# Substitutions at the interface of a minibinder and TrmO

The binder covered a surface made mostly of loops on TrmO, a tRNA (N6-threonylcarbamoyladenosine(37)-N6)-methyltransferase from Chloroflexota. Nothing was tested at the bench: all structures and all effects on binding were model predictions.

Target sequence: MEPLATLEVEPIGWVRNDISDSQGVTWEEIESQVVIEERFSEALEGLEEFSHIIVLFWLHRKKEGPSPLKIRPEMREDMPLVGVLATRAPVRPNPIGLTVVELLERQGNTLRVRGLDAYDGTPVLDIKPYLPQGNLIEKARIAPWVKRLWESL

Starting binder, 89 residues: GALEQLREFVFEQPPISPEGELEALARQVAEAIVDRPDAEEAADEAARILVEALEESWPEYTRGRRGNRLERLERNLRRMLRRLLEELR

A model of the two together, with the target as the first chain:
Amino acid sequence: MEPLATLEVEPIGWVRNDISDSQGVTWEEIESQVVIEERFSEALEGLEEFSHIIVLFWLHRKKEGPSPLKIRPEMREDMPLVGVLATRAPVRPNPIGLTVVELLERQGNTLRVRGLDAYDGTPVLDIKPYLPQGNLIEKARIAPWVKRLWESL
Amino acid sequence: GALEQLREFVFEQPPISPEGELEALARQVAEAIVDRPDAEEAADEAARILVEALEESWPEYTRGRRGNRLERLERNLRRMLRRLLEELR
């Protein structure tokens, strides 16, 4: 008997927009469709009662090659070399994107959203409603380098 | 031209990532231009080429959530290349 070496996760849908590269893109202003496969459309019932949802998506566009386990944020030399799991970068063992987006409309199995920082054709793995209870931590401590990074963005 | 030769060199390399491989490539680029009379200007152009190579290798890394991420990455690579030029001199 061989132990299971991998897990399989299937997309439930796909991102649709006109964006295939990041030049000049302000993602928080971008409207996209998240098109859920018809076989899952019943699972969306009630989602439209939430103004915001969490989209989990696969950051699939990378050429083959090794991925580092530590990076300097933004490639800035004044940033510490940190483990990739201590960042939100797509540089990570399983490049799952997680973004809270505004849900503008649901028409059947098509969700119109704002703020999804994903290219056209990006696979969507899961959707959860945004719930302030459990997701909002008002006085969370964060690493000092994060504050420095945000001050210069 | 010289710019096209630099671009060809960069794009002949294996796909790059934003850490060790990128710094090694940036060092090779700095070594290739350090003796030029216009080395600082060449470094600026090289930073653009490296951002393009990074985008081709890993579009999800250059995607960025906010602001003009490509411009920020180019600026940071420019600073790295200029540091590397100083080390080589």

On the target, a long loop ran from K63 past P68 to E74, M75 and E77. The site also included the nonpolar P90 and V91 and a mixed patch of S22, W27, L59, D117 and Y119. The binder met this surface mainly with its first loop (around P18), helix 3, the long loop that followed (W58 to R66) and helix 4. All substitutions were made in the binder, and each mutant was compared with the reference, the best design up to that point.

## Contacts around target M75 and the long binder loop

Together, L22M, T62N and M80I were predicted to make the binder less sticky toward the target. In the reference, L22 in helix 2 rested on target M75, the backbone of loop residue T62 hydrogen-bonded to target S22, and M80 in helix 4 touched target E77. The mutant could not be placed reliably, so its contacts offered no explanation.

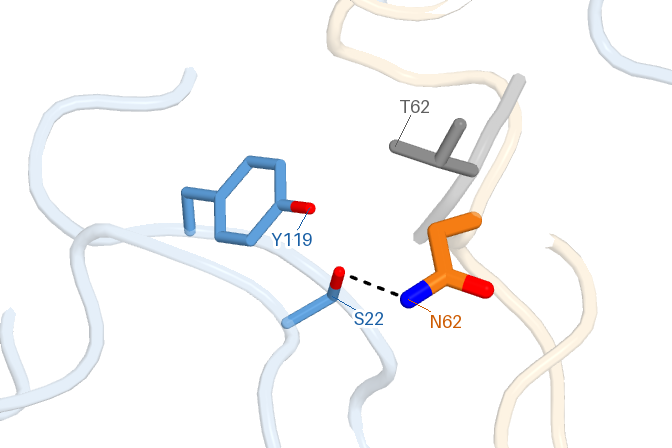
T62N near target S22 and Y119, with the old side chain in gray, the new one in orange and target residues in blue. Each close-up shows one of several predicted models, with close polar atoms joined by dashes; the text goes by what most predictions agree on, which may be fewer bonds.

E19D, R69M and M80I, placed in the reference, left predicted binding about where it was. E19, in the first loop, had touched target P68, I71 and L81 and hydrogen-bonded to the backbone of target R72; the shorter aspartate reached only P68. In helix 4, M69 exchanged a salt bridge with target E74 for simple packing, I80 stayed on target E77, and L73 lost contact with target M75. These losses were either cheap or offset, and the reference was retained.

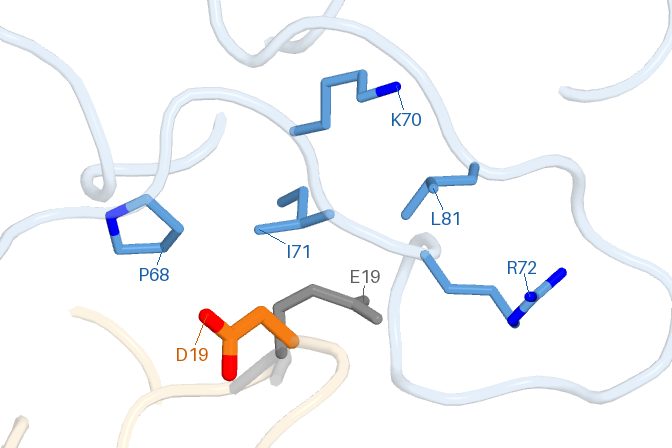
E19D beside target P68, K70, I71, R72 and L81.

Predicted engagement of the target by the W58E, T62N, R75N mutant waned sharply. W58, at the start of the long loop, had lain against target K62, S67 and V91, whereas binder R75 had no steady partner. No dependable complex emerged. Exchanging a broad aromatic ring for a carboxylate beside a valine was a plausible cause, although it was not tested alone.

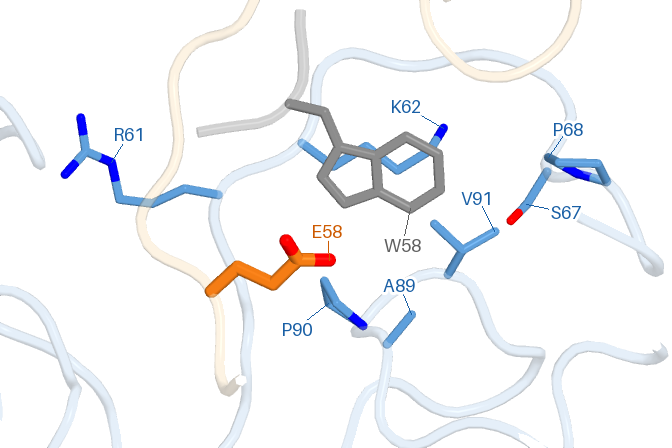
W58E, with the mutant laid onto the earlier design's pose, near target K62, S67, P90 and V91.

## Helix 3 and the residues that follow it

L54H with E56I rendered the binder much less sticky in the model. In helix 3, L54 had packed against target M75 and E56 had formed a salt bridge with target K63. The pair put a polar ring at a greasy contact and removed a complementary charge. Either could have mattered, but the mutant's position was too uncertain to tell.

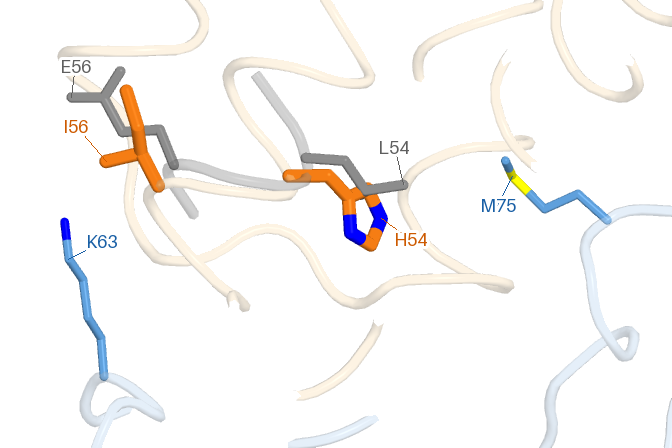
E56I and L54H with target K63 and M75.

Introducing S57P, T62A and G64S shifted predicted binding unfavorably. All three original residues had hydrogen-bonded through their main chains: S57 to the backbone of target K63, T62 to target S22 and G64 to target W27. Proline lacks an amide hydrogen and restricts the backbone, so it may have disturbed the end of helix 3. The model gave no trustworthy arrangement in which to check this.

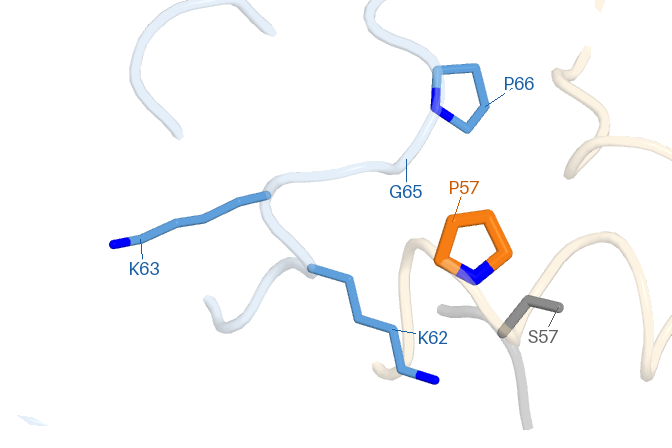
S57P near target K62, K63, G65 and P66.

Modelled engagement fell steeply for the Y61V, M80F mutant. Y61, in the long loop, had spanned target M75, P90 and V91, a nonpolar cluster that the much smaller valine would probably cover poorly. M80F added bulk next to target E77. The complex was not predicted with confidence, and the two effects could not be separated.

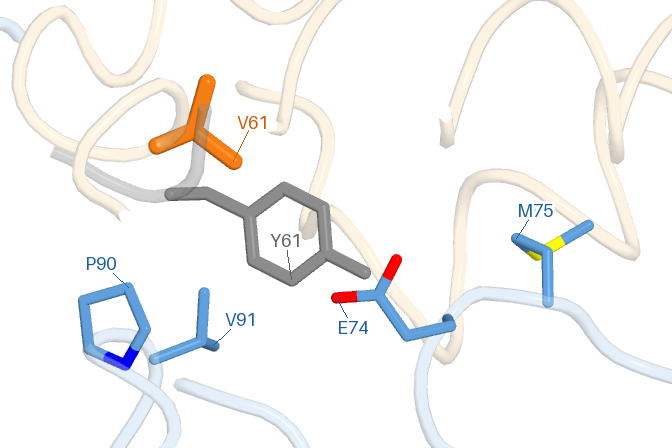
Y61V among target E74, M75, P90 and V91.

The combination of S57D, W58Y and E60Q was predicted to leave the binder less sticky. It added a charge at the backbone contact with target K63, shrank the ring lying on target V91, and neutralized E60, which had packed against target L59, R61, P90 and Y119. A smaller ring or the loss of an acid near an arginine could have been responsible, but no firm binding mode was found.

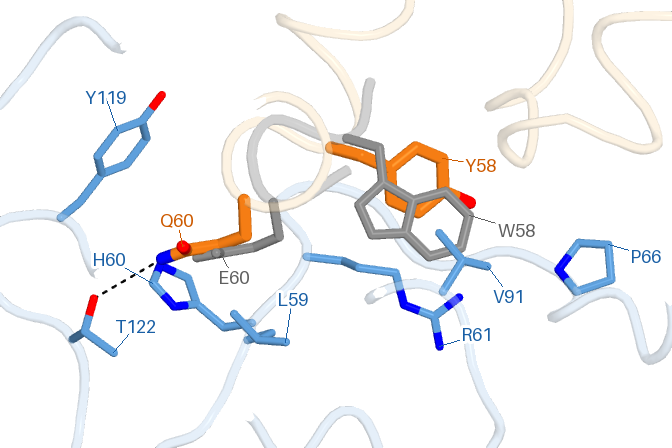
E60Q and W58Y near target L59, R61, P66, V91 and Y119.

## The target D117 patch and helix 4

Placed in the reference, E19A, R63N and M80R moved computed binding in the unfavorable direction. R63, in the long loop, had packed on target W27 and Y119, formed a salt bridge with target D117 and hydrogen-bonded to that residue's backbone. Asparagine has neither the reach nor the charge to do the same. A19 also gave up most of its side chain, and any benefit of R80 near target E77 could not be seen in the poorly defined complex.

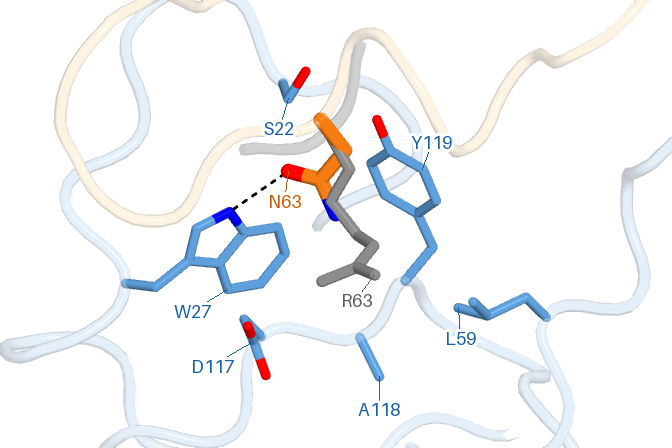
R63N with target S22, W27, L59, D117 and Y119.

Predicted engagement waned for the L73T, M80I mutant. Both positions lay in helix 4, where L73 had covered target E74 and M75 and M80 had touched target E77. The replacements were β-branched, a shape that helices generally accommodate less well, but the model did not settle on a complex that could explain the decline.

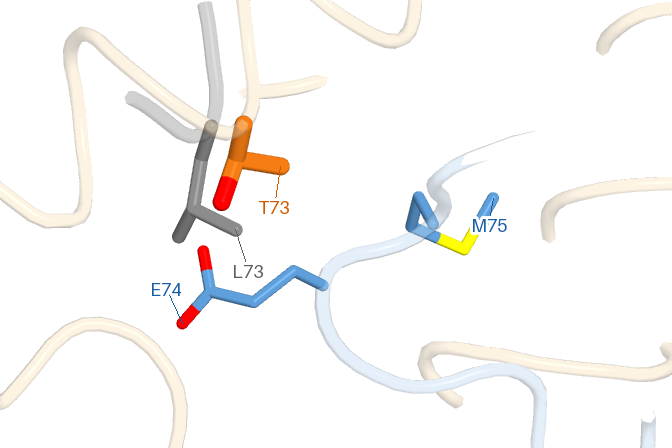
L73T against target E74 and M75.

E60Q, T62A and R63A together lowered the binder's predicted stickiness. They removed the charge near target R61, trimmed the residue beside target S22 and eliminated the salt bridge to target D117. The mutant's placement was again doubtful. E60Q and removal of R63 had now each appeared in two poorer mutants, which suggested, without proving, that the original charges were useful.

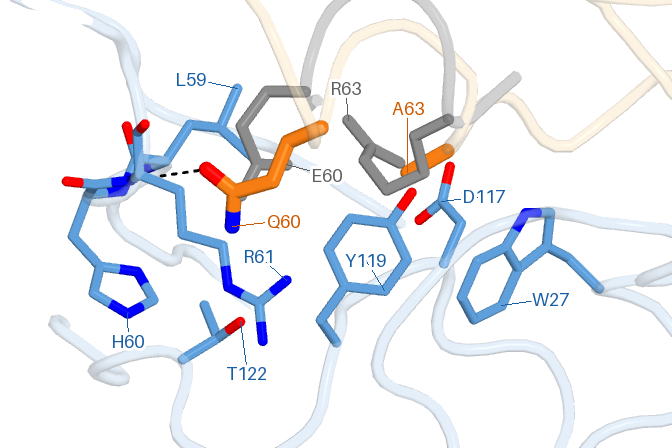
E60Q and R63A near target W27, L59, R61, D117 and Y119.

T62N, L73T and M80I, placed together in the reference, shifted predicted binding favorably. N62 kept the backbone hydrogen bond to target S22 and also packed against it, T73 remained on target E74 and M75, and I80 reached target M75 as well as E77. In the first loop, P18 took over from E19 in contacting target I71 and the backbone of target R72.

This mutant differed from the poorer L73T, M80I mutant only by T62N, so the asparagine accounted for the difference in that background, perhaps by fitting better against target S22. It had not sufficed in the earlier mutants that carried it. All three substitutions were carried forward in a new reference.

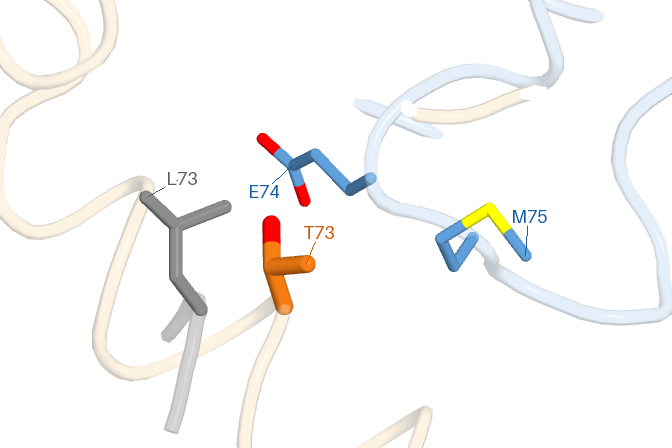
L73T beside target E74 and M75.

## The two binder loops and helix 2

Computed engagement by the E19V, N62L, R65V mutant declined. V19 touched target I71, and L62 kept the backbone bond to target S22 but no longer packed on it. R65, in the long loop, had lain against target E28 and hydrogen-bonded to the backbones of target V100 and G115; valine merely touched target D117. P18 also lost its hold on target I71 and R72, and binder E55 came near the like charge of target D21. The lost polar contacts probably outweighed the small gains.

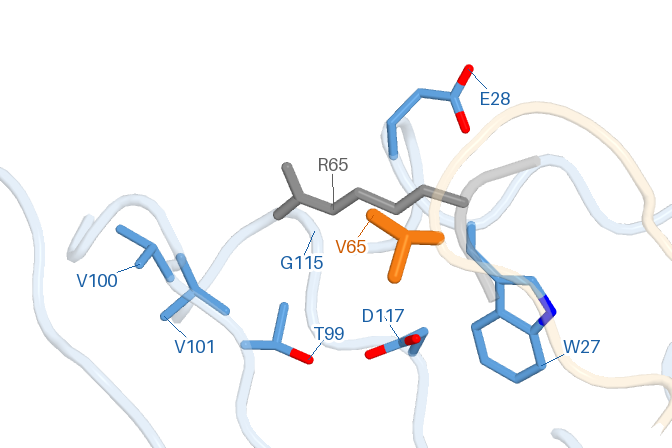
R65V near target W27, E28, V100, G115 and D117.

P18K, E60Y and T73I were predicted to make the binder far less sticky. P18 had nestled against target I71, M75 and V91, an unpromising setting for a flexible, charged lysine. Y60 brought a large ring to the contact with target L59, P90 and Y119, and I73 removed a hydroxyl beside target E74. With no reliable complex, no single cause could be assigned.

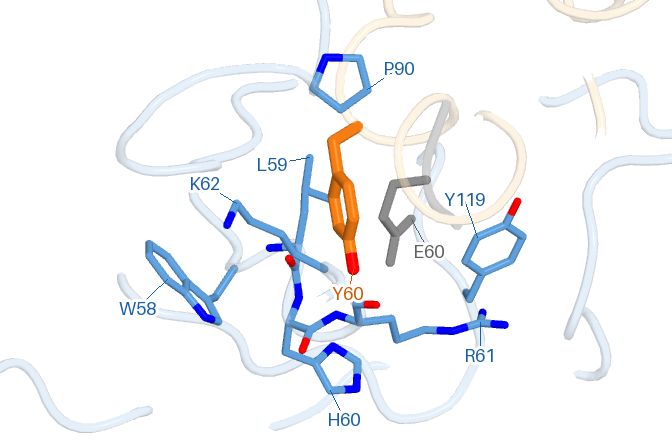
E60Y, with the mutant laid onto the earlier design's pose, near target L59, R61, P90 and Y119.

Adding L22I and R65Y to the reference shifted modelled binding very unfavorably. Isoleucine moved the side-chain branch closer to the backbone at the contact with target M75. Tyrosine could not supply arginine's positive charge near target E28 or its array of hydrogen-bond donors. The mutant's orientation was unresolved, but the result agreed with the earlier mutant in suggesting a preference for arginine at position 65.

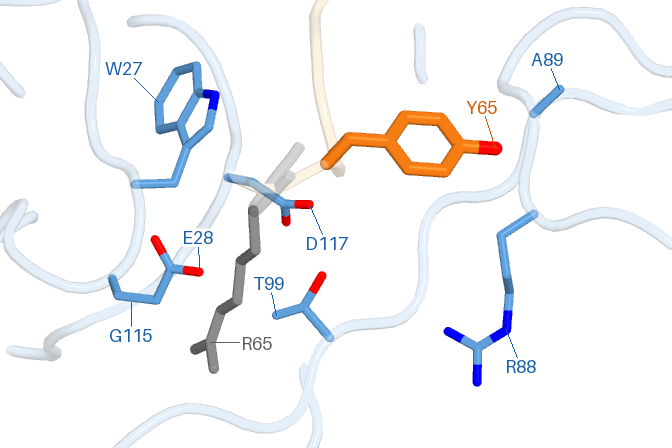
R65Y near target W27, E28, G115 and D117.

Predicted engagement by the I16V, E19D mutant intensified greatly. Position 16, in the first loop, had no steady target contact before or after. E19 had only grazed the target around P68 and I71, whereas D19 settled against P68, and binder E56 and S57 gained packing on target K63. These modest changes did not explain the size of the gain. E19D had earlier been part of a neutral mutant, so it could not be credited alone. Both substitutions entered the reference.

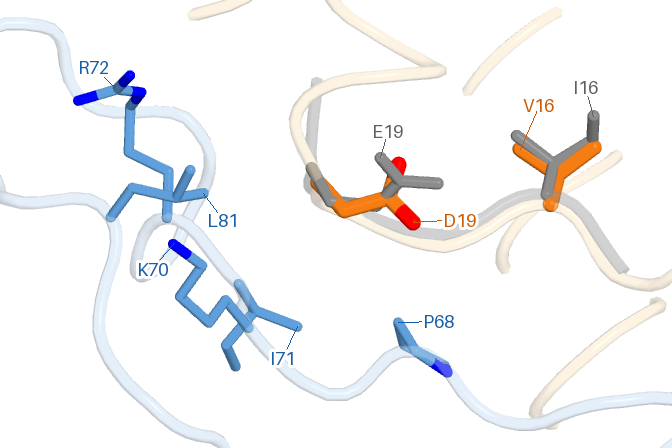
E19D and I16V, with target P68, K70, I71, R72 and L81.

L22M, G64S and R78A rendered the binder stickier in the prediction. M22 stayed on target M75, and position 78 in helix 4 had no stable contact in either form. G64 had only brushed target W27 and D117, but the backbone of S64 hydrogen-bonded to target S22 and W27. The neighboring R65 formed salt bridges with target E28 and D117, while E56 lost its packing on target K63.

Serine may have steadied the loop, although it was not tested alone, and both G64S and L22M had appeared in poorer mutants of the starting design. This mutant became the reference.

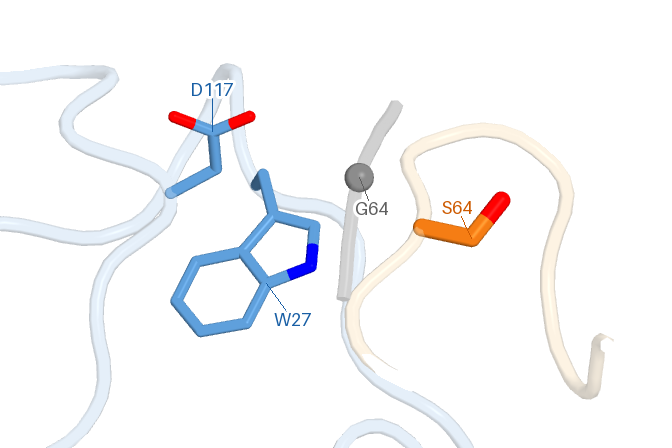
G64S beside target W27 and D117.

P18A with E56I, placed in that reference, caused a large unfavorable shift in predicted binding. A18 kept neither proline's packing on target I71, M75 and V91 nor its backbone bond to target R72. I56 made no steady contact, though E56 had by then only skimmed target K63. Binder D19, S57 and Y61 also lost packing on target P68, K63 and V91, respectively. The pattern pointed toward the proline, but E56I had been in another much poorer mutant and could not be excluded.

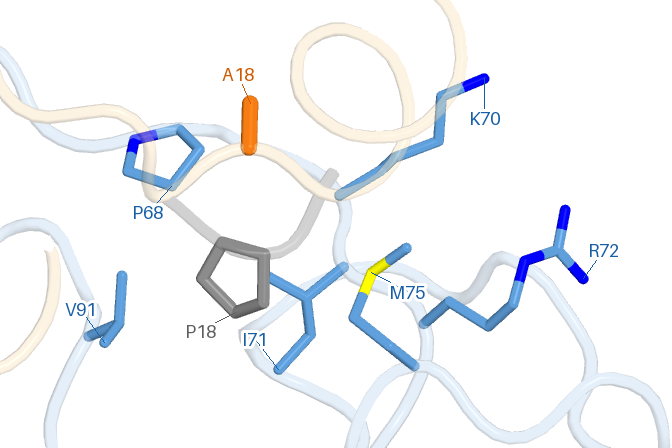
P18A near target P68, I71, R72, M75 and V91.

Modelled engagement by the E23W, N62Y mutant dropped markedly. E23, in helix 2, had formed a salt bridge with target R72 and packed on target M75, while N62 had held the backbone bond to target S22. Two bulky aromatics replaced these smaller polar residues, removing a charge pair and possibly crowding the interface. No convincing complex was obtained, and the reference stood.

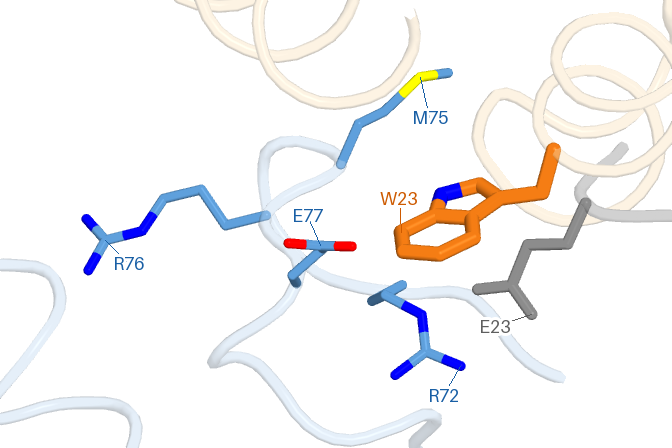
E23W near target R72, M75, R76 and E77.

## The complete interface

The best design overall carried I16V, E19D, L22M, T62N, G64S, L73T, R78A and M80I. It was predicted to bind far better than the starting design, and its interface was modelled with confidence.

Final binder: GALEQLREFVFEQPPVSPDGEMEALARQVAEAIVDRPDAEEAADEAARILVEALEESWPEYNRSRRGNRLERTERNLARILRRLLEELR

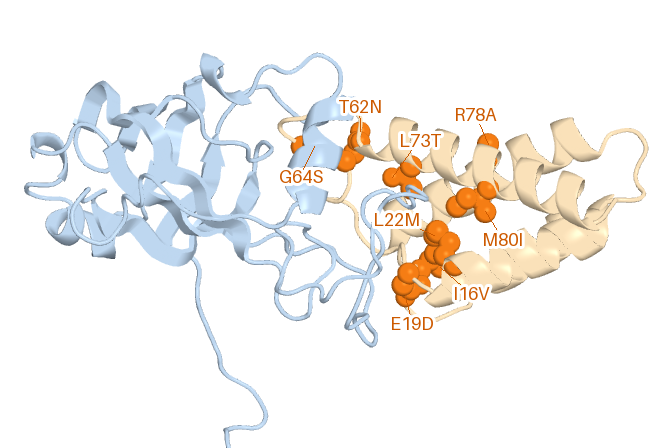
The whole final complex, with the target in pale blue, the binder in pale orange and side chains that differ from the start as orange spheres.

The predictions favored close nonpolar cover of target M75 and V91. Binder P18 touched both, M22, T73 and L77 lay against the methionine, and the aromatic W58 and Y61 lay against the valine. Around this center, they favored complementary charges: binder R63 and R65 at target D117, R65 also at target E28, E23 at target R72, and helix 4 arginines at target E74 and E77. The loops fared best with compact polar residues, namely D19 against target P68 and N62 and S64 making backbone hydrogen bonds near target S22 and W27, with E60 retained beside target Y119.

The predictions disfavored mutants that replaced P18, shrank W58 or Y61, removed R63 or R65, put proline at position 57, or placed large hydrophobic or aromatic groups at positions 23, 60 or 62. Because substitutions were always made in groups, most of these preferences remain inferences. Several retained substitutions also occurred in poorer mutants, so the predictions supported them as a combination, without showing that each would help alone.